Scientist: The target is a UPF0033 domain-containing protein from Anaerolineaceae: MSFDSFDAEQDCLGLSCPMVLLKTRSAMKKLEVAQVLKMVTTDPNAVLDVEAWTSGLGHELLGCEQDGDIFTFFIRKNR

The starting nanobody, numbered sequentially along its chain: QVQLVESGGGLVQVGGSLRLSCVVSGSNLIPLRMGWYRQAPGKRREMVADISLSGITDYAGSVKGRFTISRDNAKKTSYLQMNNVKPEDTGVYYCRLIQYISYWGQGTQVTVSS

All structures and binding outcomes here are computed rather than measured.

What does the candidate N28L+I30Y+Y100R change?

Colleague: The binder's N28, I30 and Y100 form backbone hydrogen bonds with a target strand, at Q66, C64 and L62 respectively. I30 also nestles against the target's V47 and F71, and Y100 against F3 and F74. The candidate scores below the starting design, its parent, and has no reliable pose. Tyrosine may crowd the site of I30, while arginine sacrifices aromatic packing.

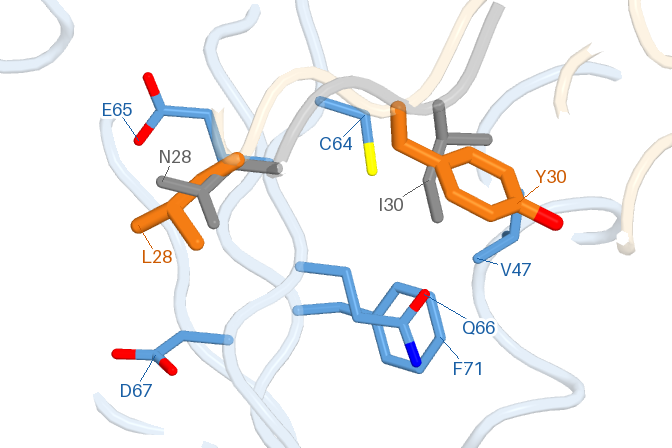
I30Y and N28L near target V47, C64, Q66 and F71, with old side chains gray, new ones orange and target residues blue. Only one of the repeated predictions is pictured each time, with dashes for its possible hydrogen bonds; the discussion ignores those that don't recur across predictions.

Scientist: What about S27N+R33K+L53Y?

Colleague: Binder S27 and R33 make no lasting contact, while L53 in CDR2 rests on V47, L48 and E51 of a target helix. The combination is computed to be favorable and becomes the parent. Y53 still covers V47 and L48, and its backbone hydrogen-bonds to E51. Elsewhere, N28 gains packing against target Q66 and D67, and L32 against C64. The ring may suit that hydrophobic patch, though N27 and K33 could help indirectly.

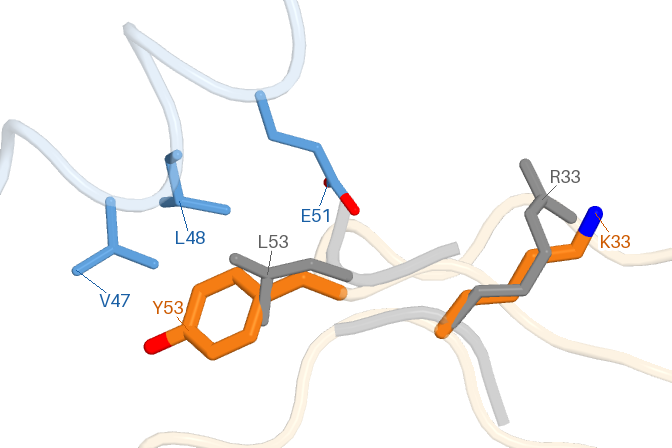
L53Y and R33K with target V47, L48 and E51.

Scientist: How does L29K+S54D+Q99A fare?

Colleague: L29 grazes target C64 and E65, and S54 hydrogen-bonds to E51. Q99 in CDR3 lies against G63 and bonds to the C64 backbone. This scores far below the parent, with no dependable placement. Aspartate could repel E51, and alanine cannot make glutamine's side-chain bond.

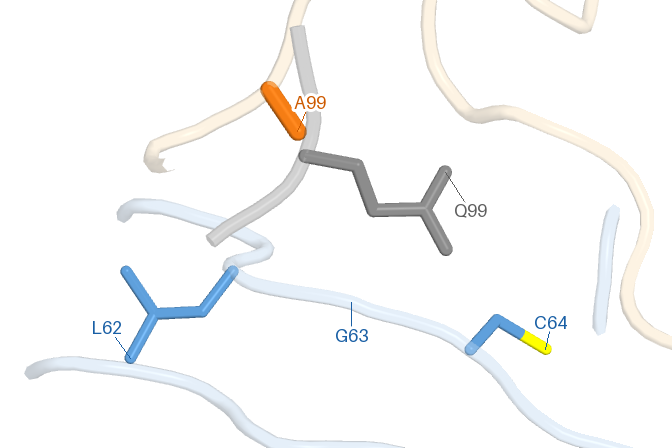
Q99A near target L62, G63 and C64, overlaid on the parent's pose.

Scientist: And N28D+Y53H+Y100N?

Colleague: N28 meets target Q66 and D67, Y53 covers the helix, and Y100 packs against L62, G63 and F74 while hydrogen-bonding to E65. The set is computed to be strongly unfavorable, and its pose is uncertain. Both tyrosines lose hydrophobic surface, and aspartate may repel D67.

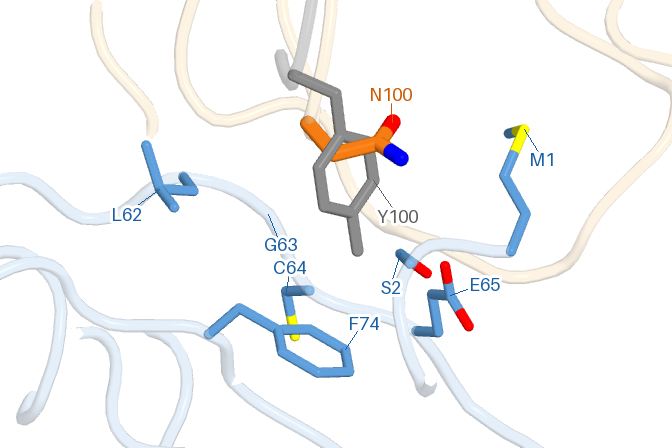
Y100N near target L62, E65 and F74, overlaid on the parent's pose.

Scientist: What happens with L29S+I30R?

Colleague: L29 is peripheral, but I30 sits among target V47, C64, E65, Q66 and F71. The pair scores far below the parent, with no convincing pose. A long, charged arginine is probably hard to bury where a compact hydrocarbon fits.

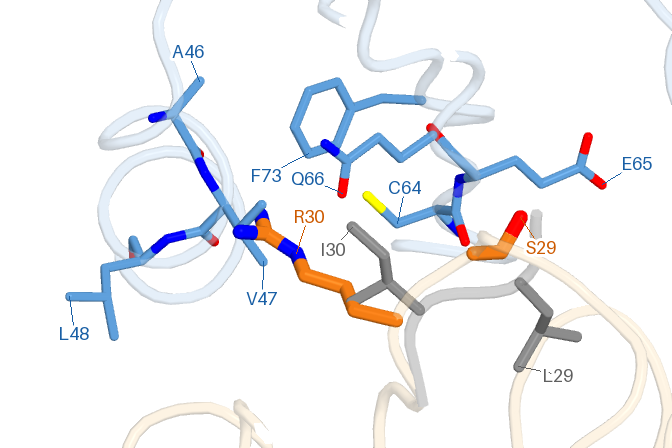
I30R and L29S near target V47, C64 and E65, overlaid on the parent's pose.

Scientist: Take N28T+Y100V.

Colleague: N28 and Y100 hold opposite ends of the target strand, at Q66 and L62. Replacing them is computed to be very unfavorable. T28 keeps the Q66 backbone bond but loses D67. V100 only touches L62, without hydrogen bonds, and binder Q99 lets go of G63 and C64. Valine seems too short to stand in for the ring, and its neighbor may loosen as a result.

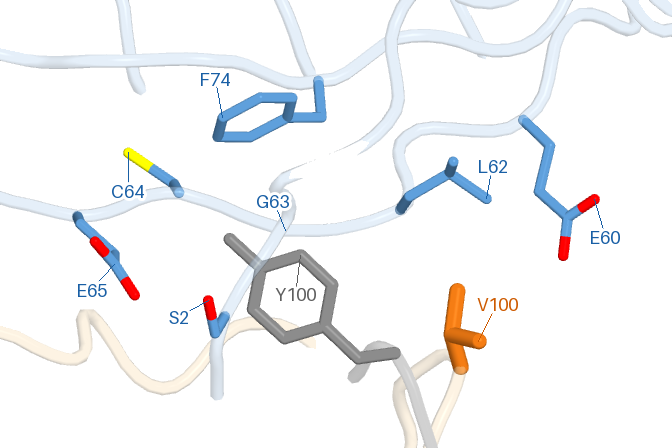
Y100V near target L62, G63, E65 and F74.

Scientist: Where does N28H+Y53H+Q99E land?

Colleague: N28 and Q99 hydrogen-bond to the target strand, and Y53 leans on V47 and L48. It scores far below the parent, with no settled pose. Histidine is a more polar cover for the helix, and glutamate cannot donate a hydrogen bond as glutamine can. Either could matter.

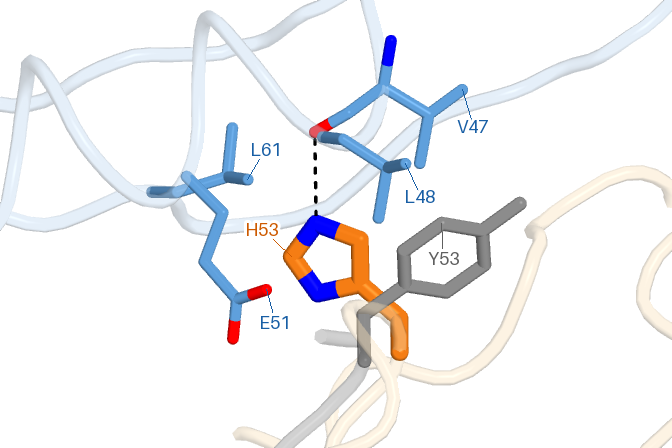
Y53H near target V47, L48 and E51.

Scientist: And S52T+Y53L+Y100L?

Colleague: S52 only brushes target E51, while the tyrosines cover the helix and the patch around F74. The result is computed to be strongly unfavorable, and the placement is unreliable. Leucine at 53 gives a pose in the starting design, so that reversal alone seems an incomplete explanation. Losing the ring at 100 may add to the cost.

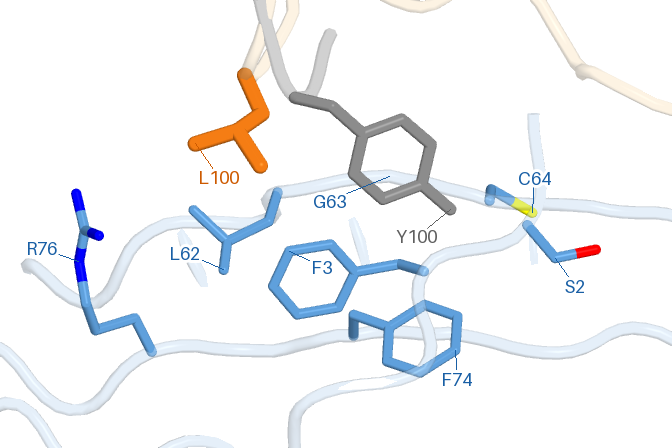
Y100L near target F3, L62 and F74.

Scientist: What does L29W+L32E+S52Y do?

Colleague: L29 and S52 lie at the margins, while L32 in CDR1 presses against target L61, G63 and C64. The candidate scores far below the parent and has no trustworthy pose. Glutamate would bring charge to a nonpolar contact, and the two large rings may not fit.

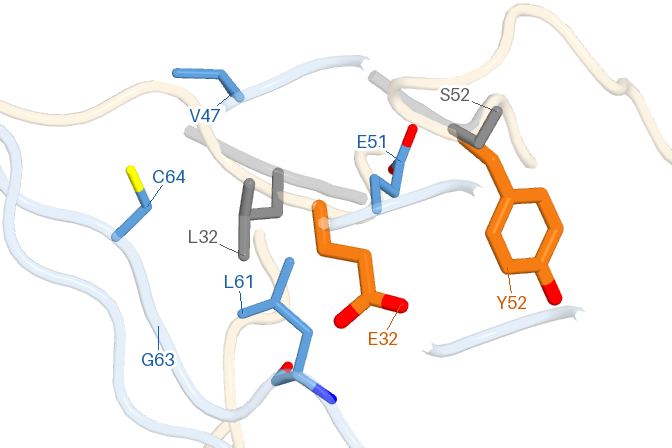
L32E and S52Y near target E51, L61 and C64, overlaid on the parent's pose.

Scientist: How about N28F+Y53W?

Colleague: N28 sits beside polar target Q66 and D67, and Y53 on nonpolar V47 and L48. Enlarging both is computed to be very unfavorable, leaving the pose unresolved. Phenylalanine may suit its polar neighbors poorly, or tryptophan may be too bulky for the helix.

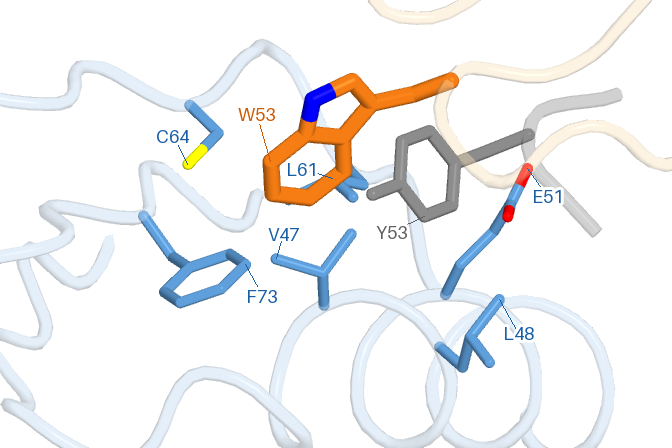
Y53W near target V47, L48 and E51.

Scientist: Consider L32F+S52T+Y53K.

Colleague: L32 contacts the target strand, S52 skims E51, and Y53 rests on the helix. This scores far below the parent, without a credible pose. Lysine could in principle pair with E51, but it gives up the ring's broad face, and phenylalanine may crowd the strand.

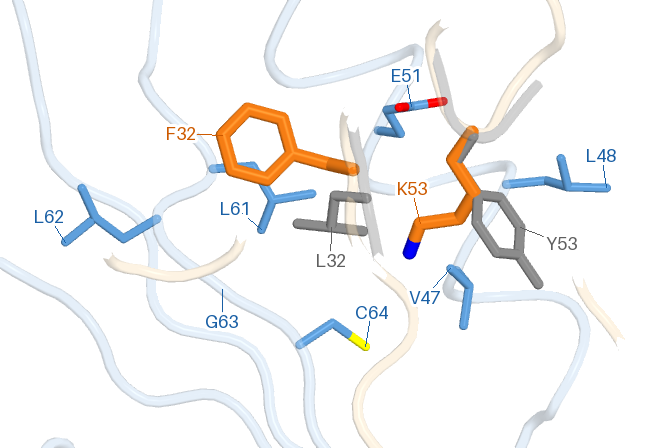
Y53K and L32F near target V47, E51 and L61, overlaid on the parent's pose.

Scientist: What comes of S52A+I98E?

Colleague: S52 has only its light touch on target E51, and I98 in CDR3 has no persistent contact. The pair scores above the parent and takes its place. A52 still just grazes E51 and E98 stays off the target, so their contacts don't explain the gain. An effect on loop shape is possible.

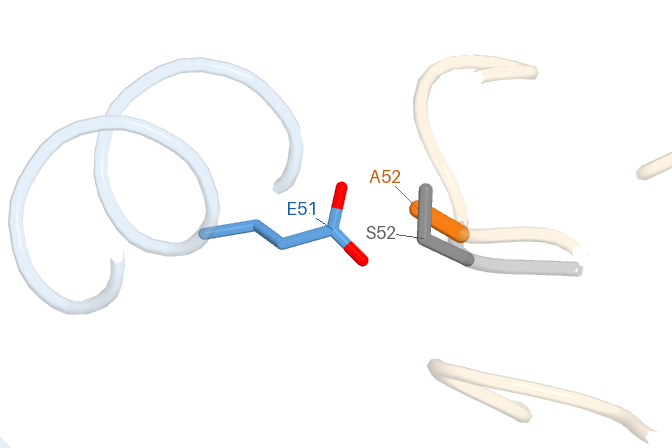
S52A beside target E51.

Scientist: From that parent, what about L29I+L32E?

Colleague: L29 skirts target C64 and E65, and L32 packs against L61, G63 and C64. The change is computed to be strongly unfavorable, with no firm pose. Isoleucine is a mild substitution, so suspicion falls on the charge at 32, as in the earlier candidate with L32E.

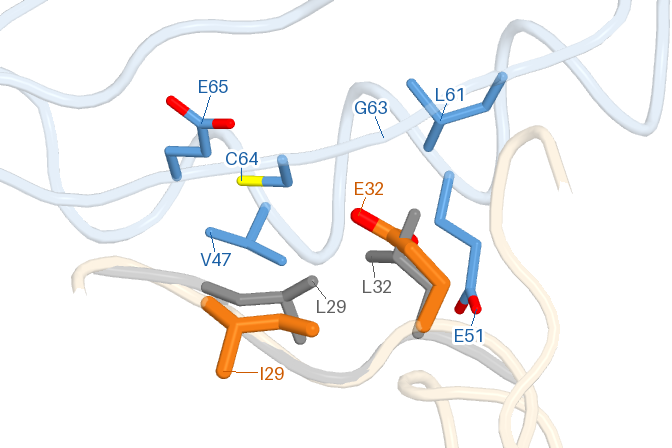
L32E and L29I near target L61, G63 and C64, overlaid on the parent's pose.

Scientist: And N28T+I30V+Y53L?

Colleague: N28 adjoins target Q66 and D67, I30 reaches V47 and F71, and Y53 covers V47 and L48. Together the substitutions score far below the parent, and the pose is doubtful. Each shrinks or shortens a contacting side chain, so modest packing losses may accumulate.

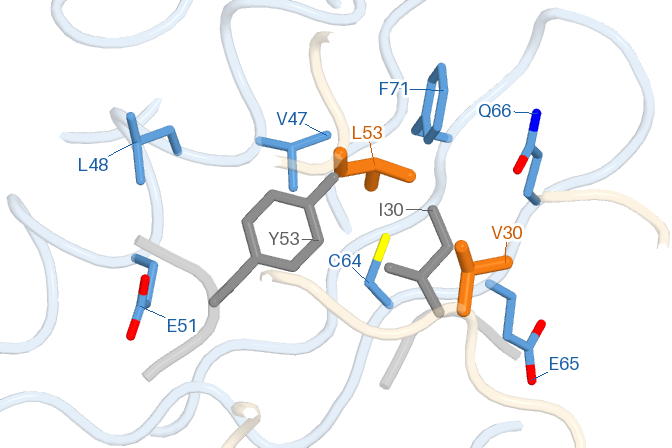
I30V and Y53L near target V47, L48, C64 and F71.

Scientist: How does I30H+S54T turn out?

Colleague: I30 bridges the target's helix and strand, and the S54 backbone bonds to E51. This is computed to be very unfavorable, with no reliable placement. A flat, polar histidine probably fits isoleucine's niche poorly, though threonine could also disturb CDR2.

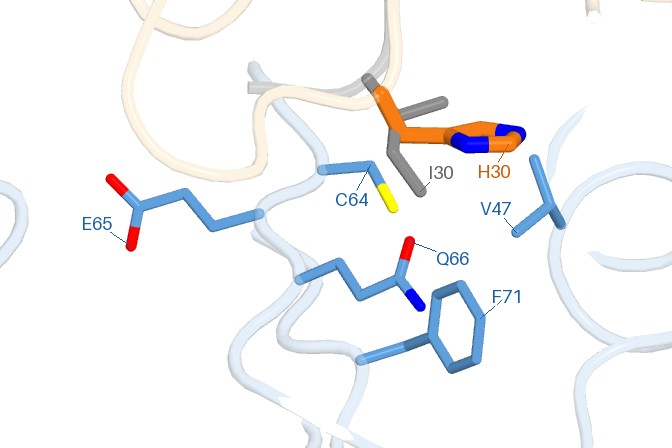
I30H near target V47, C64 and F71.

Scientist: What of L29N+Y100L?

Colleague: L29 hardly meets the target, whereas Y100 in this parent packs against F3, L62, G63, E65 and F74. The pair scores far below the parent and yields no clear pose. Leucine lacks both ring and hydroxyl, and L29 might help shape CDR1.

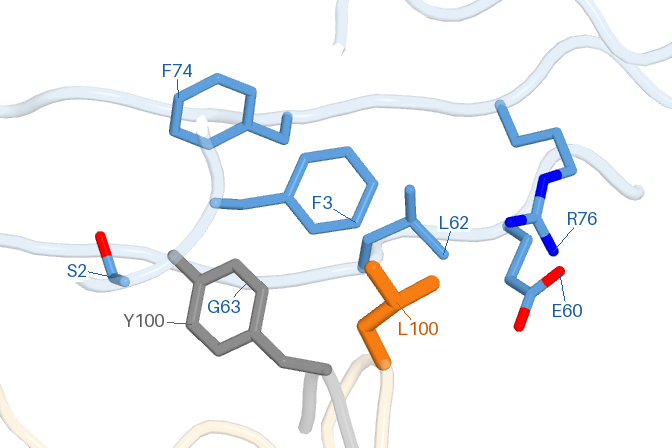
Y100L near target F3, L62 and F74, overlaid on the parent's pose.

Scientist: And Y53W+S54D+Y100E?

Colleague: Y53 and S54 hold the target helix through backbone bonds to E51, and Y100 hydrogen-bonds to E65. The trio is computed to be strongly unfavorable, with no dependable pose. Two new acids would face two target glutamates, making repulsion plausible, and tryptophan adds bulk.

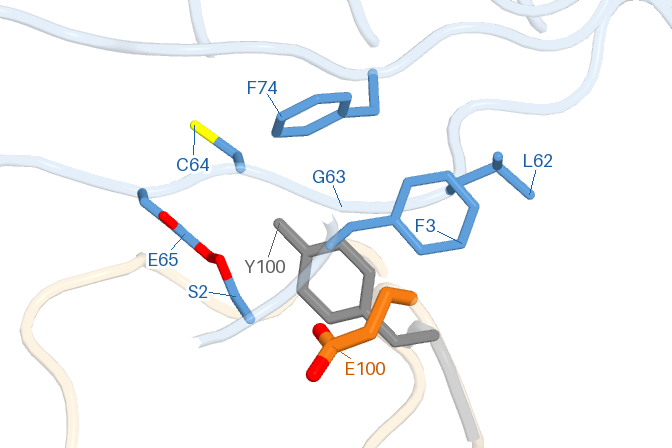
Y100E near target F3, E65 and F74, overlaid on the parent's pose.

Scientist: What happens with I30V+E98S+Y100F?

Colleague: I30 reaches target F71, E98 has no stable contact, and Y100 spans from F3 to E65. The candidate scores below the parent. Both backbone bonds survive, but V30 loses F71, and F100 loses F3 and E65 while keeping L62, G63 and F74. A single methyl and hydroxyl may therefore matter, although removing E98 could contribute.

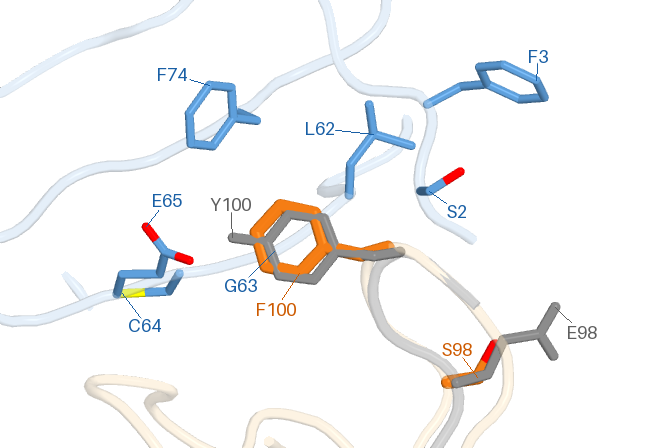
Y100F and E98S near target F3, L62, E65 and F74.

Scientist: How does N28K+Y100L compare?

Colleague: N28 packs against target Q66 and D67, and Y100 joins aromatic packing to its E65 bond. The pair is computed to be unfavorable. K28 keeps the Q66 backbone bond and forms a salt bridge with D67. L100 retains F3 and L62, backbone bond included, but loses G63, E65 and F74. The salt bridge apparently cannot offset those losses.

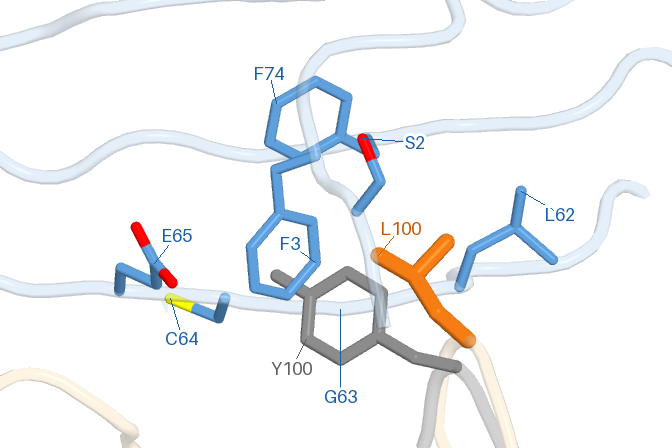
Y100L near target F3, L62, E65 and F74.

Scientist: Which design is best overall?

Colleague: The one carrying S27N+R33K+S52A+L53Y+I98E. It scores far above the starting design, and its predicted interface is moderately confident.

Its sequence is: QVQLVESGGGLVQVGGSLRLSCVVSGNNLIPLKMGWYRQAPGKRREMVADIAYSGITDYAGSVKGRFTISRDNAKKTSYLQMNNVKPEDTGVYYCRLEQYISYWGQGTQVTVSS

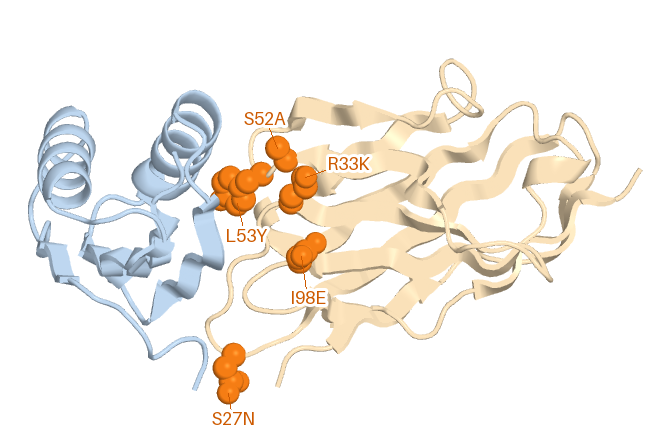
The final complex, with the target pale blue, the binder pale orange and side chains that differ from the start as orange spheres.

Scientist: So what does this target want from a binder?

Colleague: The predictions favor backbone pairing along its strand, with binder N28, I30 and Y100 bonded to target Q66, C64 and L62. Position 28 suits a small polar residue such as asparagine. Position 30 suits isoleucine, which reaches both V47 and F71. Position 100 suits tyrosine, whose ring meets F3 and F74 while its hydroxyl can bond to E65. L32 adds nonpolar packing on the strand, and Q99 rests against G63. On the helix, the predictions favor tyrosine at 53 over V47 and L48, with the backbones of Y53 and S54 bonded to E51.

They argue against charge at 30 or 32, acids facing the target's E51, E65 or D67, extra bulk at 30 or 53, and trimming I30 or Y100. Because every candidate combines substitutions, these single-position preferences remain inferences.